# Refining a Nanobody against a Recombinase Family Protein

The target is a recombinase family protein from Eubacteriales, possibly a single domain of it: METPVRIAIYTRVDTADQADIAFNFQERLLEAYAKKQGYEVVVSIRDIGNGLSCDRLGLNALLEISPHQVQGVLVKNVDRIGRDLIQVKNWIEQFETPGRKVLSMDDSMTFIRAIQRS
The starting nanobody, with residues numbered straight along the chain: QVQLVESGGGLVQPGGSLRLSCAASGFTYSLPIMGWFRQDPGKEREFVAALMWTGGRTAYADSVKGRFTISRDNAKNTLYLQMNNPKPEDTAVYYCARAKYYSRLDDLSAYAYWGQGTQVTVSS

Computed backbone of the complex, before any changes:
């Protein structure tokens, strides 16, 4: 019997004002998707930032989590990681280097990984 | 329904030790940041210590560094504060707290879930 894939869920809002509602909504969607896919959600990282830079506390914390504890990170779509697709691709490569996966509800990750660096 | 319940407070002599516990319930998964704050009557809550669930990041107020240790038992979903060599200045109500979003570990405004508090009194 295979154990479930253990994942983090990651959510972001631009500002702390009324952030609880937006975080709760994103988390409910991600939890339902994870259950349908058979993923075990073991940690939730809620980040504050406008997405112009991927140098953000929550994203940096994700890079530090052991691949043995968390095998992937689930987002609603990649714009939760950042608004600049080149920076997002670079962050994804860093996260996935030790063999982890970035997962998205709404995006084709094959397409996202194919975007050419500039 | 999210609950944080502190225990282990009480009277301790200077130079002794005391361990506070915070049992967390009502969470589906670990939110990454938990901490301890304390409050004297008539003052604002003061940061004591905090940790992130993964990566082993911790932070301590300068006044407690080297004396207090924060730790966590994931199996019991419990946060601990080991208070060694307490001083009369450490007398306060101690609160367990959990952040609502990722921020600096000492950022009081990020903490939205709070316990009821447990009194620690360090005798003179």
């Amino acid at each position: 019997m295979e154990t479930p894939v253990r994942i983090a869920i990651y959510t972001r809002v631009d500002t702390a004002d009324q952030a609880d509602i937006a975080f709760n909504f994103q988390e409910r969607l991600l939890e339902a998707y994870a259950k349908k896919q058979g993923y075990e959600v073991v940690v939730s990282i809620r980040d504050i930032g406008n997405g112009l830079s991927c140098d953000r506390l929550g994203l940096n914390a994700l890079l530090e989590i052991s691949p043995h504890q968390v095998q992937g990170v689930l987002v609603k779509n990649v714009d939760r990681i950042g608004r600049d697709l080149i920076q997002v691709k670079n962050w994804i490569e860093q996260f996935e280097t030790p063999g982890r996966k970035v997962l998205s509800m709404d995006d084709s990750m094959t397409f996202i990984r194919a975007i050419q660096r500039s | 329904q999210v609950q944080l319940v502190e225990s282990g407070g009480g009277l301790v002599q200077p130079g002794g030790s005391l361990r506070l516990s915070c049992a967390a319930s009502g969470f589906t998964y670990s939110l990454p940041i938990m901490g301890w704050f304390r409050q004297d009557p008539g003052k604002e809550r003061e940061f004591v210590a905090a940790l992130m669930w993964t990566g082993g990041r911790t932070a301590y107020a300068d006044s407690v560094k080297g004396r207090f240790t924060i730790s966590r038992d994931n199996a019991k979903n419990t946060l601990y504060l080991q208070m060694n060599n307490p001083k009369p200045e450490d007398t306060a109500v101690y609160y367990c707290a959990r952040a609502k979003y990722y921020s600096r570990l000492d950022d009081l405004s990020a903490y939205a879930y709070w316990g009821q508090g447990t009194q620690v009194t360090v005798s003179s």

Structures and outcomes alike are computed, and no experiment stands behind them.

## 1. Arginine 57 to glycine

Arg57 sits in CDR2, the nanobody's second binding loop. In the starting design, the first parent, its positive side chain forms a salt bridge with the target's Glu64, on a helix. The change to glycine removes the whole side chain.

Predicted affinity is lower, and the parent stays in place. The model no longer places residue 57 with confidence, so no new contact can be read. The likely reason is simple: glycine has no charge with which to answer Glu64.

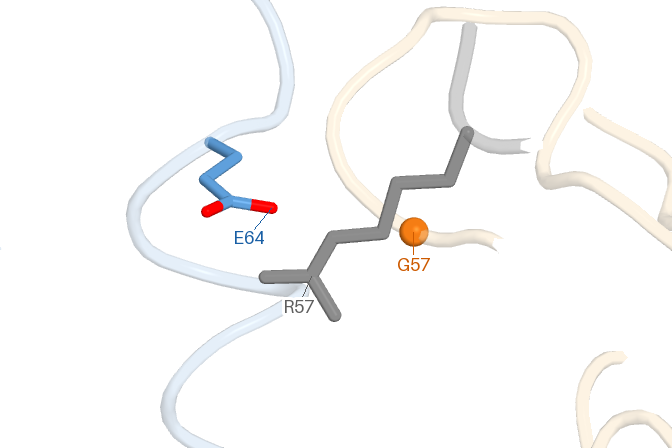
Arginine 57 to glycine beside the target's Glu64, with the old side chain in gray, the new one in orange and the target in blue. Dashes in these pictures mark polar contacts in a single prediction; the text goes by what most predictions agree on, which may be fewer bonds.

## 2. Tyrosine 101 to arginine

Tyr101 belongs to CDR3, the third binding loop. Its ring packs against the target's Ala16, Phe23, Arg46 and Ile48, a largely hydrophobic setting with one positive charge. The change puts a long, positively charged chain in place of the ring.

This mutant also has lower predicted affinity, and the parent is kept. Residue 101 has no reliable placement in the new model. Arginine probably suits the site poorly because it brings a second positive charge close to the target's Arg46.

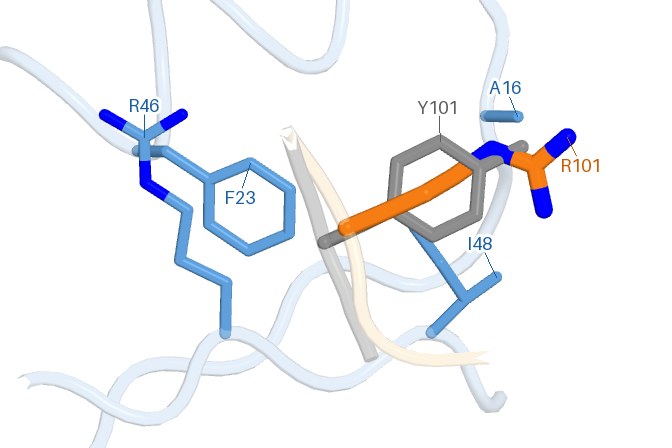
Tyrosine 101 to arginine, laid onto the earlier design's pose, with the target's Ala16, Phe23, Arg46 and Ile48.

## 3. Methionine 52 to aspartate

Met52, in CDR2, rests its long, greasy side chain on the target's Ala61, a small helix residue. Aspartate is shorter and carries a negative charge.

Predicted affinity is much higher, and this mutant becomes the parent. Asp52 itself keeps no lasting contact with the target, while the nanobody's Pro32, in CDR1, now packs on the target's Val43. One added contact hardly accounts for so large a gain. A shorter side chain may simply fit better here, but the contacts do not settle it.

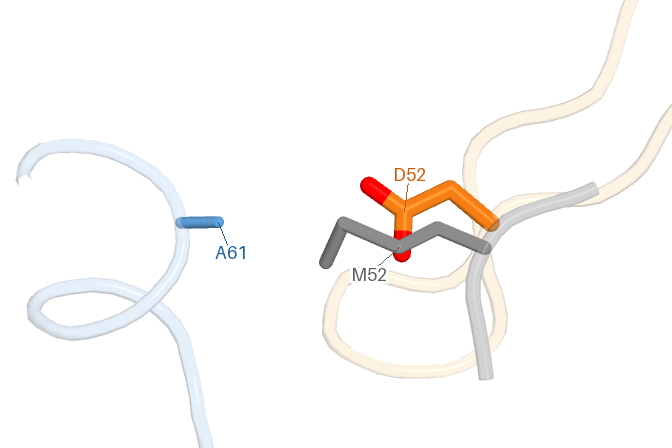
Methionine 52 to aspartate near the target's Ala61.

## 4. Tyrosine 29 to serine, leucine 31 to phenylalanine, lysine 100 to arginine

In the new parent, Tyr29 of CDR1 lies across the target's Ile9, Glu27, Glu31, Val41, Val42, Val43 and Ser44, and hydrogen-bonds to both glutamates. Leu31 packs on the target's Arg46. Lys100, in CDR3, reaches that same arginine through a backbone hydrogen bond. All three residues change together.

The mutant's predicted affinity is much lower, so the parent remains. None of the three new residues is placed with confidence. Serine is probably too small to cover the surface that the tyrosine ring covers, though the trial cannot separate this from the other two changes.

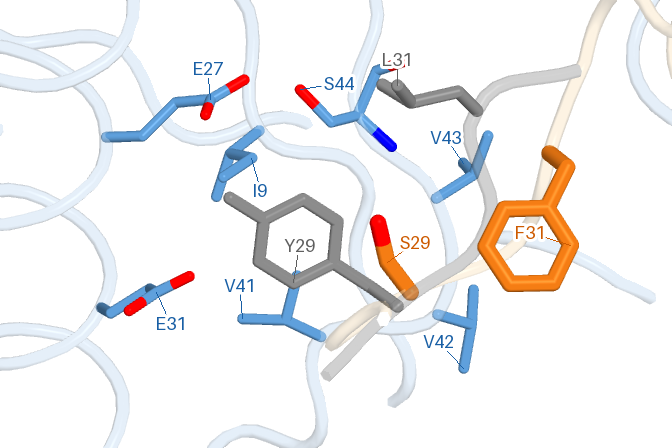
Tyrosine 29 to serine and leucine 31 to phenylalanine, laid onto the earlier design's pose, with the target's Ile9, Glu27, Glu31 and Val41 to Ser44.

## 5. Tyrosine 29 to phenylalanine, leucine 31 to asparagine, proline 32 to glutamine

These changes all fall in CDR1. Tyr29 has the broad packing and the glutamate hydrogen bonds just described, Leu31 packs on the target's Arg46, and Pro32 packs on its Val43. Phenylalanine keeps the ring of residue 29 but not its hydroxyl, while the other two changes swap hydrophobic side chains for polar ones.

Much lower predicted affinity is the result, and the parent is unchanged. The model gives no dependable position for any of the three. Polar side chains at 31 and 32 may give up hydrophobic packing, and phenylalanine cannot replace the tyrosine's hydrogen bonds; which loss matters most is unresolved.

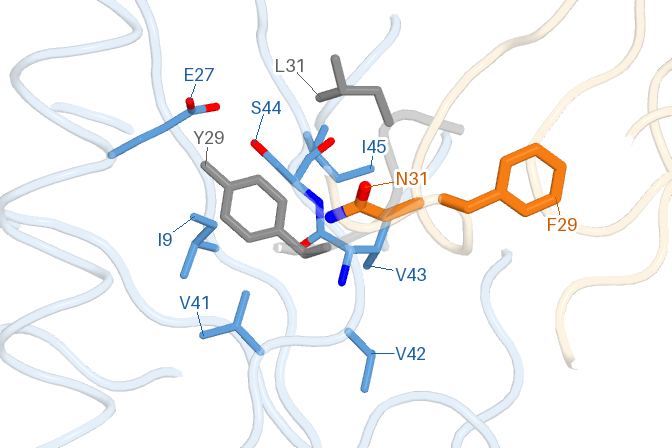
Tyrosine 29 to phenylalanine and leucine 31 to asparagine, laid onto the earlier design's pose, with the target's Ile9, Glu27 and Val41 to Ile45.

## 6. Threonine 28 to alanine, tyrosine 29 to tryptophan, serine 30 to aspartate

Here three neighbors in CDR1 change. Thr28 makes only slight contact with the target's Glu31 and Val41. Tyr29 again supplies the wide packing and two hydrogen bonds. Ser30 pairs backbone to backbone with the target's Val42 and Ser44.

Once more the predicted affinity falls far below the parent's, and the parent holds. All three new residues lack a trustworthy placement. A plausible contributor is the negative charge of Asp30, which arrives in a neighborhood that already holds the target's acidic Glu31, but the changes came as a set.

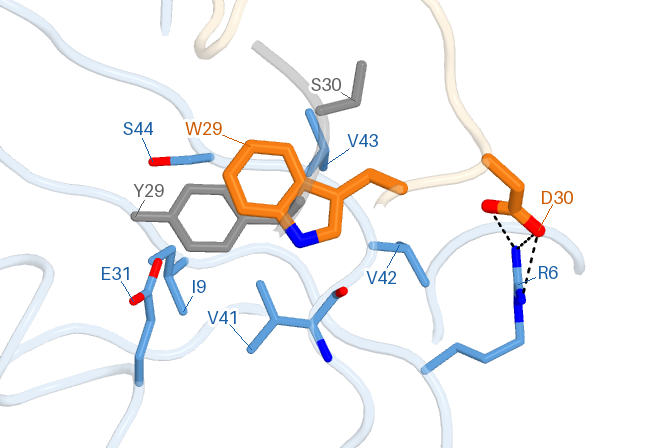
Tyrosine 29 to tryptophan and serine 30 to aspartate, with the target's Arg6, Ile9, Glu31 and Val41 to Ser44.

## 7. Threonine 54 to valine, tyrosine 113 to serine

Thr54, in CDR2, packs on the target's Ile65, in a loop. Tyr113, near the end of CDR3, only grazes the target's Arg46. Valine is close to threonine in size but has a methyl group in place of the hydroxyl; serine is much smaller than tyrosine.

Predicted affinity is higher, and the mutant carrying both changes becomes the parent. Val54 now packs on the target's Ile45 and Ala61 as well as Ile65, whereas Ser113 has no lasting contact. A fully hydrophobic side chain plausibly suits those hydrophobic neighbors, though the share owed to each change is unknown.

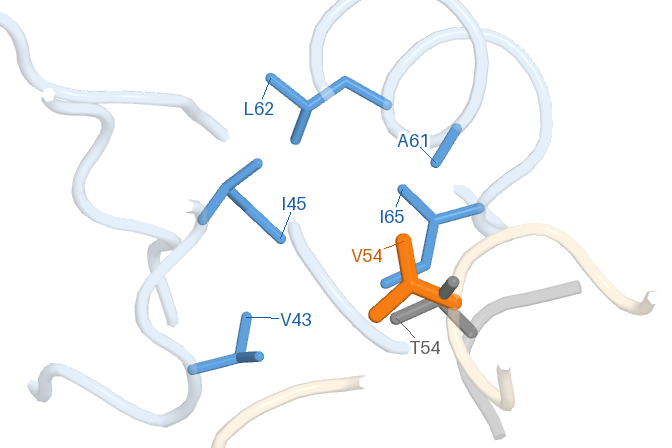
Threonine 54 to valine, with the target's Val43, Ile45, Ala61, Leu62 and Ile65.

## 8. Tyrosine 29 to arginine, serine 30 to arginine, serine 109 to glycine

Tyr29 still spreads over the target's Ile9, Glu27, Glu31 and Val41 to Ser44, with hydrogen bonds to the two glutamates. Ser30 keeps its backbone pairing with Val42 and Ser44. Ser109, in CDR3, has no steady contact with the target. Two arginines and a glycine take their places.

The predicted affinity is higher again, and all three changes pass into the parent. Arg29 merely brushes the target's Val42, so most of the tyrosine's contacts are gone. Arg30, however, forms a salt bridge with Glu31, packs on Val41 and Val43, and keeps the backbone pairing with Ser44. The nanobody's Phe27 also now packs on the target's Glu27, Ser44 and Arg46. Positive charge facing Glu31 is a reasonable explanation, although the three changes are not tested apart.

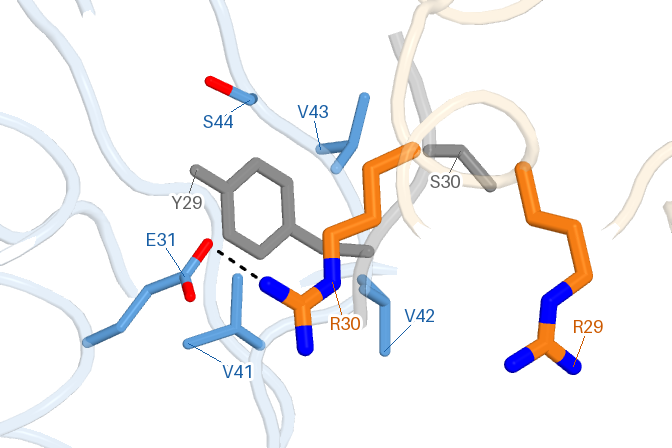
Tyrosine 29 and serine 30 to arginine, with the old binder laid onto the new pose and the target's Glu31 and Val41 to Ser44.

## 9. Aspartate 52 to glutamate

Asp52 in CDR2 makes only light contact with the target's Ala61. Glutamate keeps the negative charge and lengthens the side chain by one carbon.

For so small a change the penalty is large: predicted affinity is much lower, and the parent stands. Glu52 is not placed confidently. Since the charge is the same, the extra length is the likelier problem, but the contacts do not show why it should cost so much.

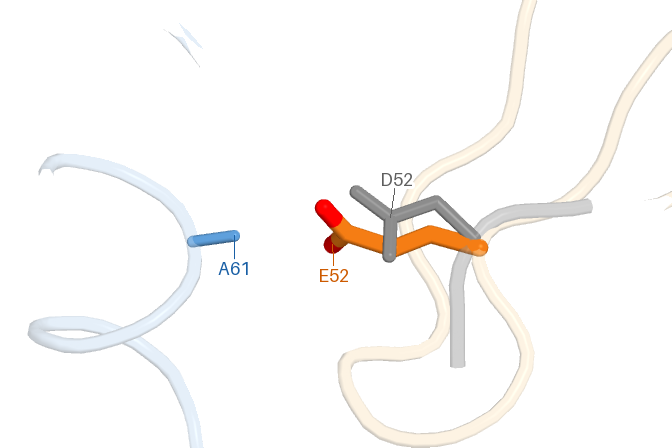
Aspartate 52 to glutamate near the target's Ala61.

## 10. Arginine 29 to tyrosine, tyrosine 101 to phenylalanine, tyrosine 102 to valine

Arg29 barely meets the target's Val42. In CDR3, Tyr101 packs on Phe23, Arg46 and Ile48, while Tyr102 packs on Ile45, Leu57, Gly58 and Ala61 and pairs backbone to backbone with Arg46. The changes restore tyrosine at 29, strip the hydroxyl from 101 and replace the ring at 102 with a small aliphatic group.

The parent survives this comparison too, because the mutant's predicted affinity is much lower. None of the altered residues has a confident position. Valine is probably too small to fill the space of the Tyr102 ring, but the other changes may share the blame.

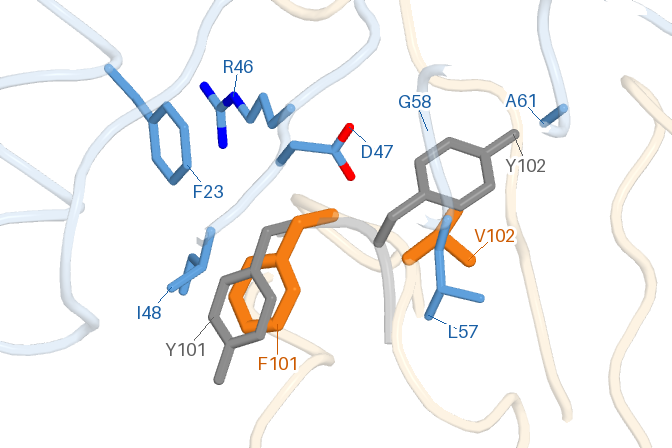
Tyrosine 102 to valine and tyrosine 101 to phenylalanine, laid onto the earlier design's pose, with the target's Phe23, Arg46, Asp47, Ile48, Leu57, Gly58 and Ala61.

## 11. Phenylalanine 27 to tyrosine

Phe27, at the start of CDR1, packs on the target's Glu27, Ser44 and Arg46. Tyrosine adds a single hydroxyl to the same ring.

Predicted affinity is lower, and the parent is retained. Tyr27 keeps only the packing on Glu27, and the nanobody's Trp53 loses its contact with the target's Ile65. The added polar group may not be tolerated where the plain ring rests.

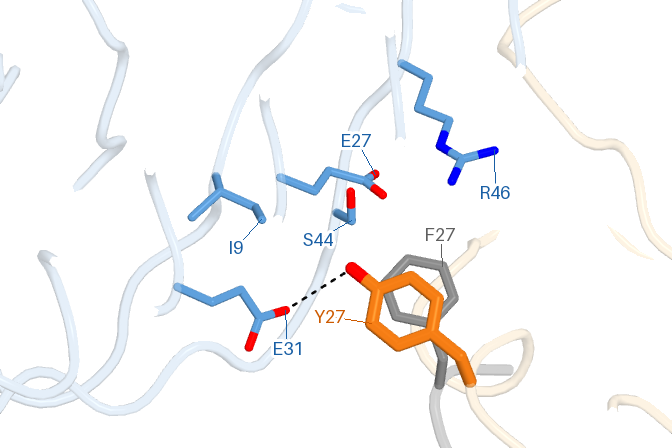
Phenylalanine 27 to tyrosine, with the target's Ile9, Glu27, Glu31, Ser44 and Arg46.

## 12. Phenylalanine 27 to tryptophan, arginine 30 to leucine, leucine 31 to tyrosine

Phe27 has the packing described above. Arg30 holds the salt bridge with the target's Glu31, packs on Val41 and Val43, and pairs with Ser44 through the backbone. Leu31 lightly touches Ser44 and Arg46.

The mutant has much lower predicted affinity, leaving the parent as it was. Trp27 and Tyr31 keep no steady contact, and Leu30 retains only a backbone hydrogen bond, now with Val42. Uncharged leucine cannot form the salt bridge with Glu31, a likely part of the loss, though not separable from the rest.

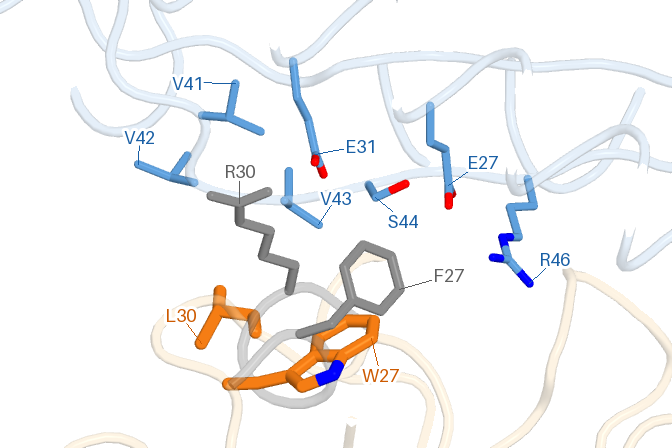
Arginine 30 to leucine and phenylalanine 27 to tryptophan, with the target's Glu27, Glu31, Val41 to Ser44 and Arg46.

## 13. Serine 103 to glutamine

Ser103, in CDR3, makes slight contact with the target's Leu57. Glutamine is also polar and uncharged, but considerably longer.

Predicted affinity is much lower, and the parent stays. Gln103 touches Leu57 as lightly as serine does. The differences lie elsewhere: Phe27 loses its packing on the target's Arg46, and Trp53 loses Ile65. The bulkier side chain may disturb the fit, yet these contacts do not fully explain the size of the drop.

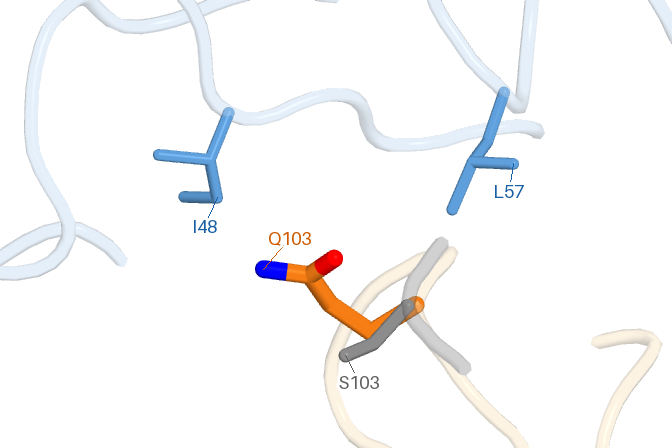
Serine 103 to glutamine, with the target's Ile48 and Leu57.

## 14. Glycine 55 to aspartate

Gly55, in CDR2, lies lightly against the target's Ala61 and Glu64. Aspartate adds both a side chain and a negative charge.

This change, too, leaves predicted affinity much lower, and it is not carried forward. Asp55 has no confident placement. Repulsion between its charge and that of Glu64 is a reasonable suspicion.

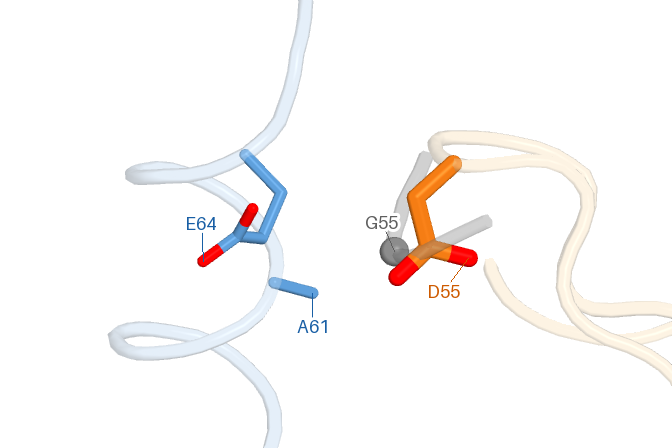
Glycine 55 to aspartate, laid onto the earlier design's pose, with the target's Ala61 and Glu64.

## 15. Tyrosine 101 to tryptophan, tyrosine 102 to glutamine

Tyr101 packs on the target's Phe23, Arg46 and Ile48; Tyr102 packs on Ile45, Leu57, Gly58 and Ala61, with its backbone paired to Arg46. Tryptophan enlarges the first ring, and glutamine replaces the second with a polar chain.

Predicted affinity is much lower, and the parent is kept. Neither new residue is placed reliably. Glutamine has no ring to pack on the hydrophobic surface that Tyr102 covers, which may explain part of the result.

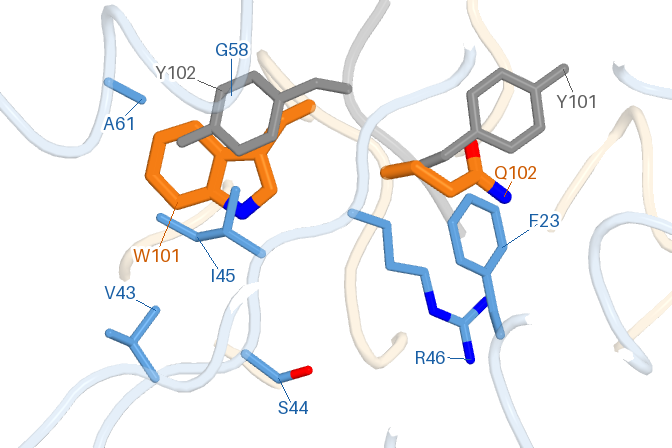
Tyrosine 102 to glutamine and tyrosine 101 to tryptophan, with the target's Phe23, Val43 to Arg46, Gly58 and Ala61.

## What this target wants from a binder

The best design overall is the mutant from trial 8, which also carries the changes from trials 3 and 7. Its predicted affinity is much higher than the starting design's.

The final nanobody: QVQLVESGGGLVQPGGSLRLSCAASGFTRRLPIMGWFRQDPGKEREFVAALDWVGGRTAYADSVKGRFTISRDNAKNTLYLQMNNPKPEDTAVYYCARAKYYSRLDDLGAYASWGQGTQVTVSS

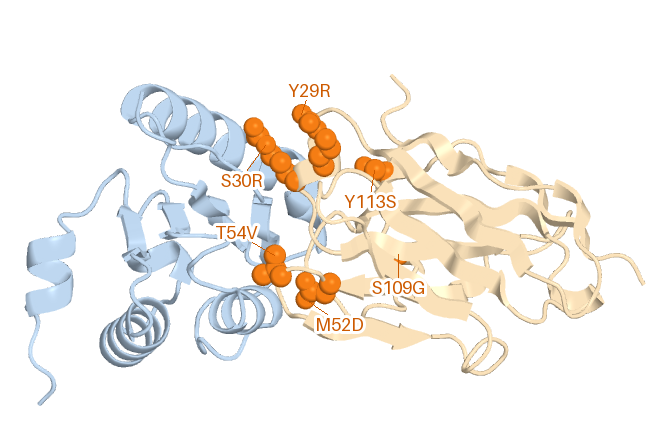
The whole final complex, with the target in pale blue, the binder in pale orange and the side chains that differ from the start as orange spheres.

The predictions favor a binder that covers the target's strand from Val43 to Ile48 and the neighboring helix around Leu57 and Ala61. In CDR3, tyrosines at 101 and 102 do much of this: arginine at 101 fares worse alone, and every combination replacing both tyrosines fares much worse. Lys100 adds a backbone hydrogen bond to Arg46 and, in the final model, a salt bridge with the target's Asp20.

In CDR1, the predictions favor a plain phenylalanine at 27 over tyrosine, and a positive charge at 30, opposite Glu31. Arginine at 29 appears only alongside other changes, so its own value is uncertain. In CDR2, they favor a small hydrophobic residue at 54, with the doubt that valine arrived together with another change, and a short aspartate at 52 rather than methionine or glutamate. Arg57 matters in the starting design, but its salt bridge with Glu64 is not among the final model's main contacts.

What to avoid, on the same evidence, is extra bulk at 103, an acidic side chain at 55 near Glu64, and the loss of the aromatic rings in CDR3.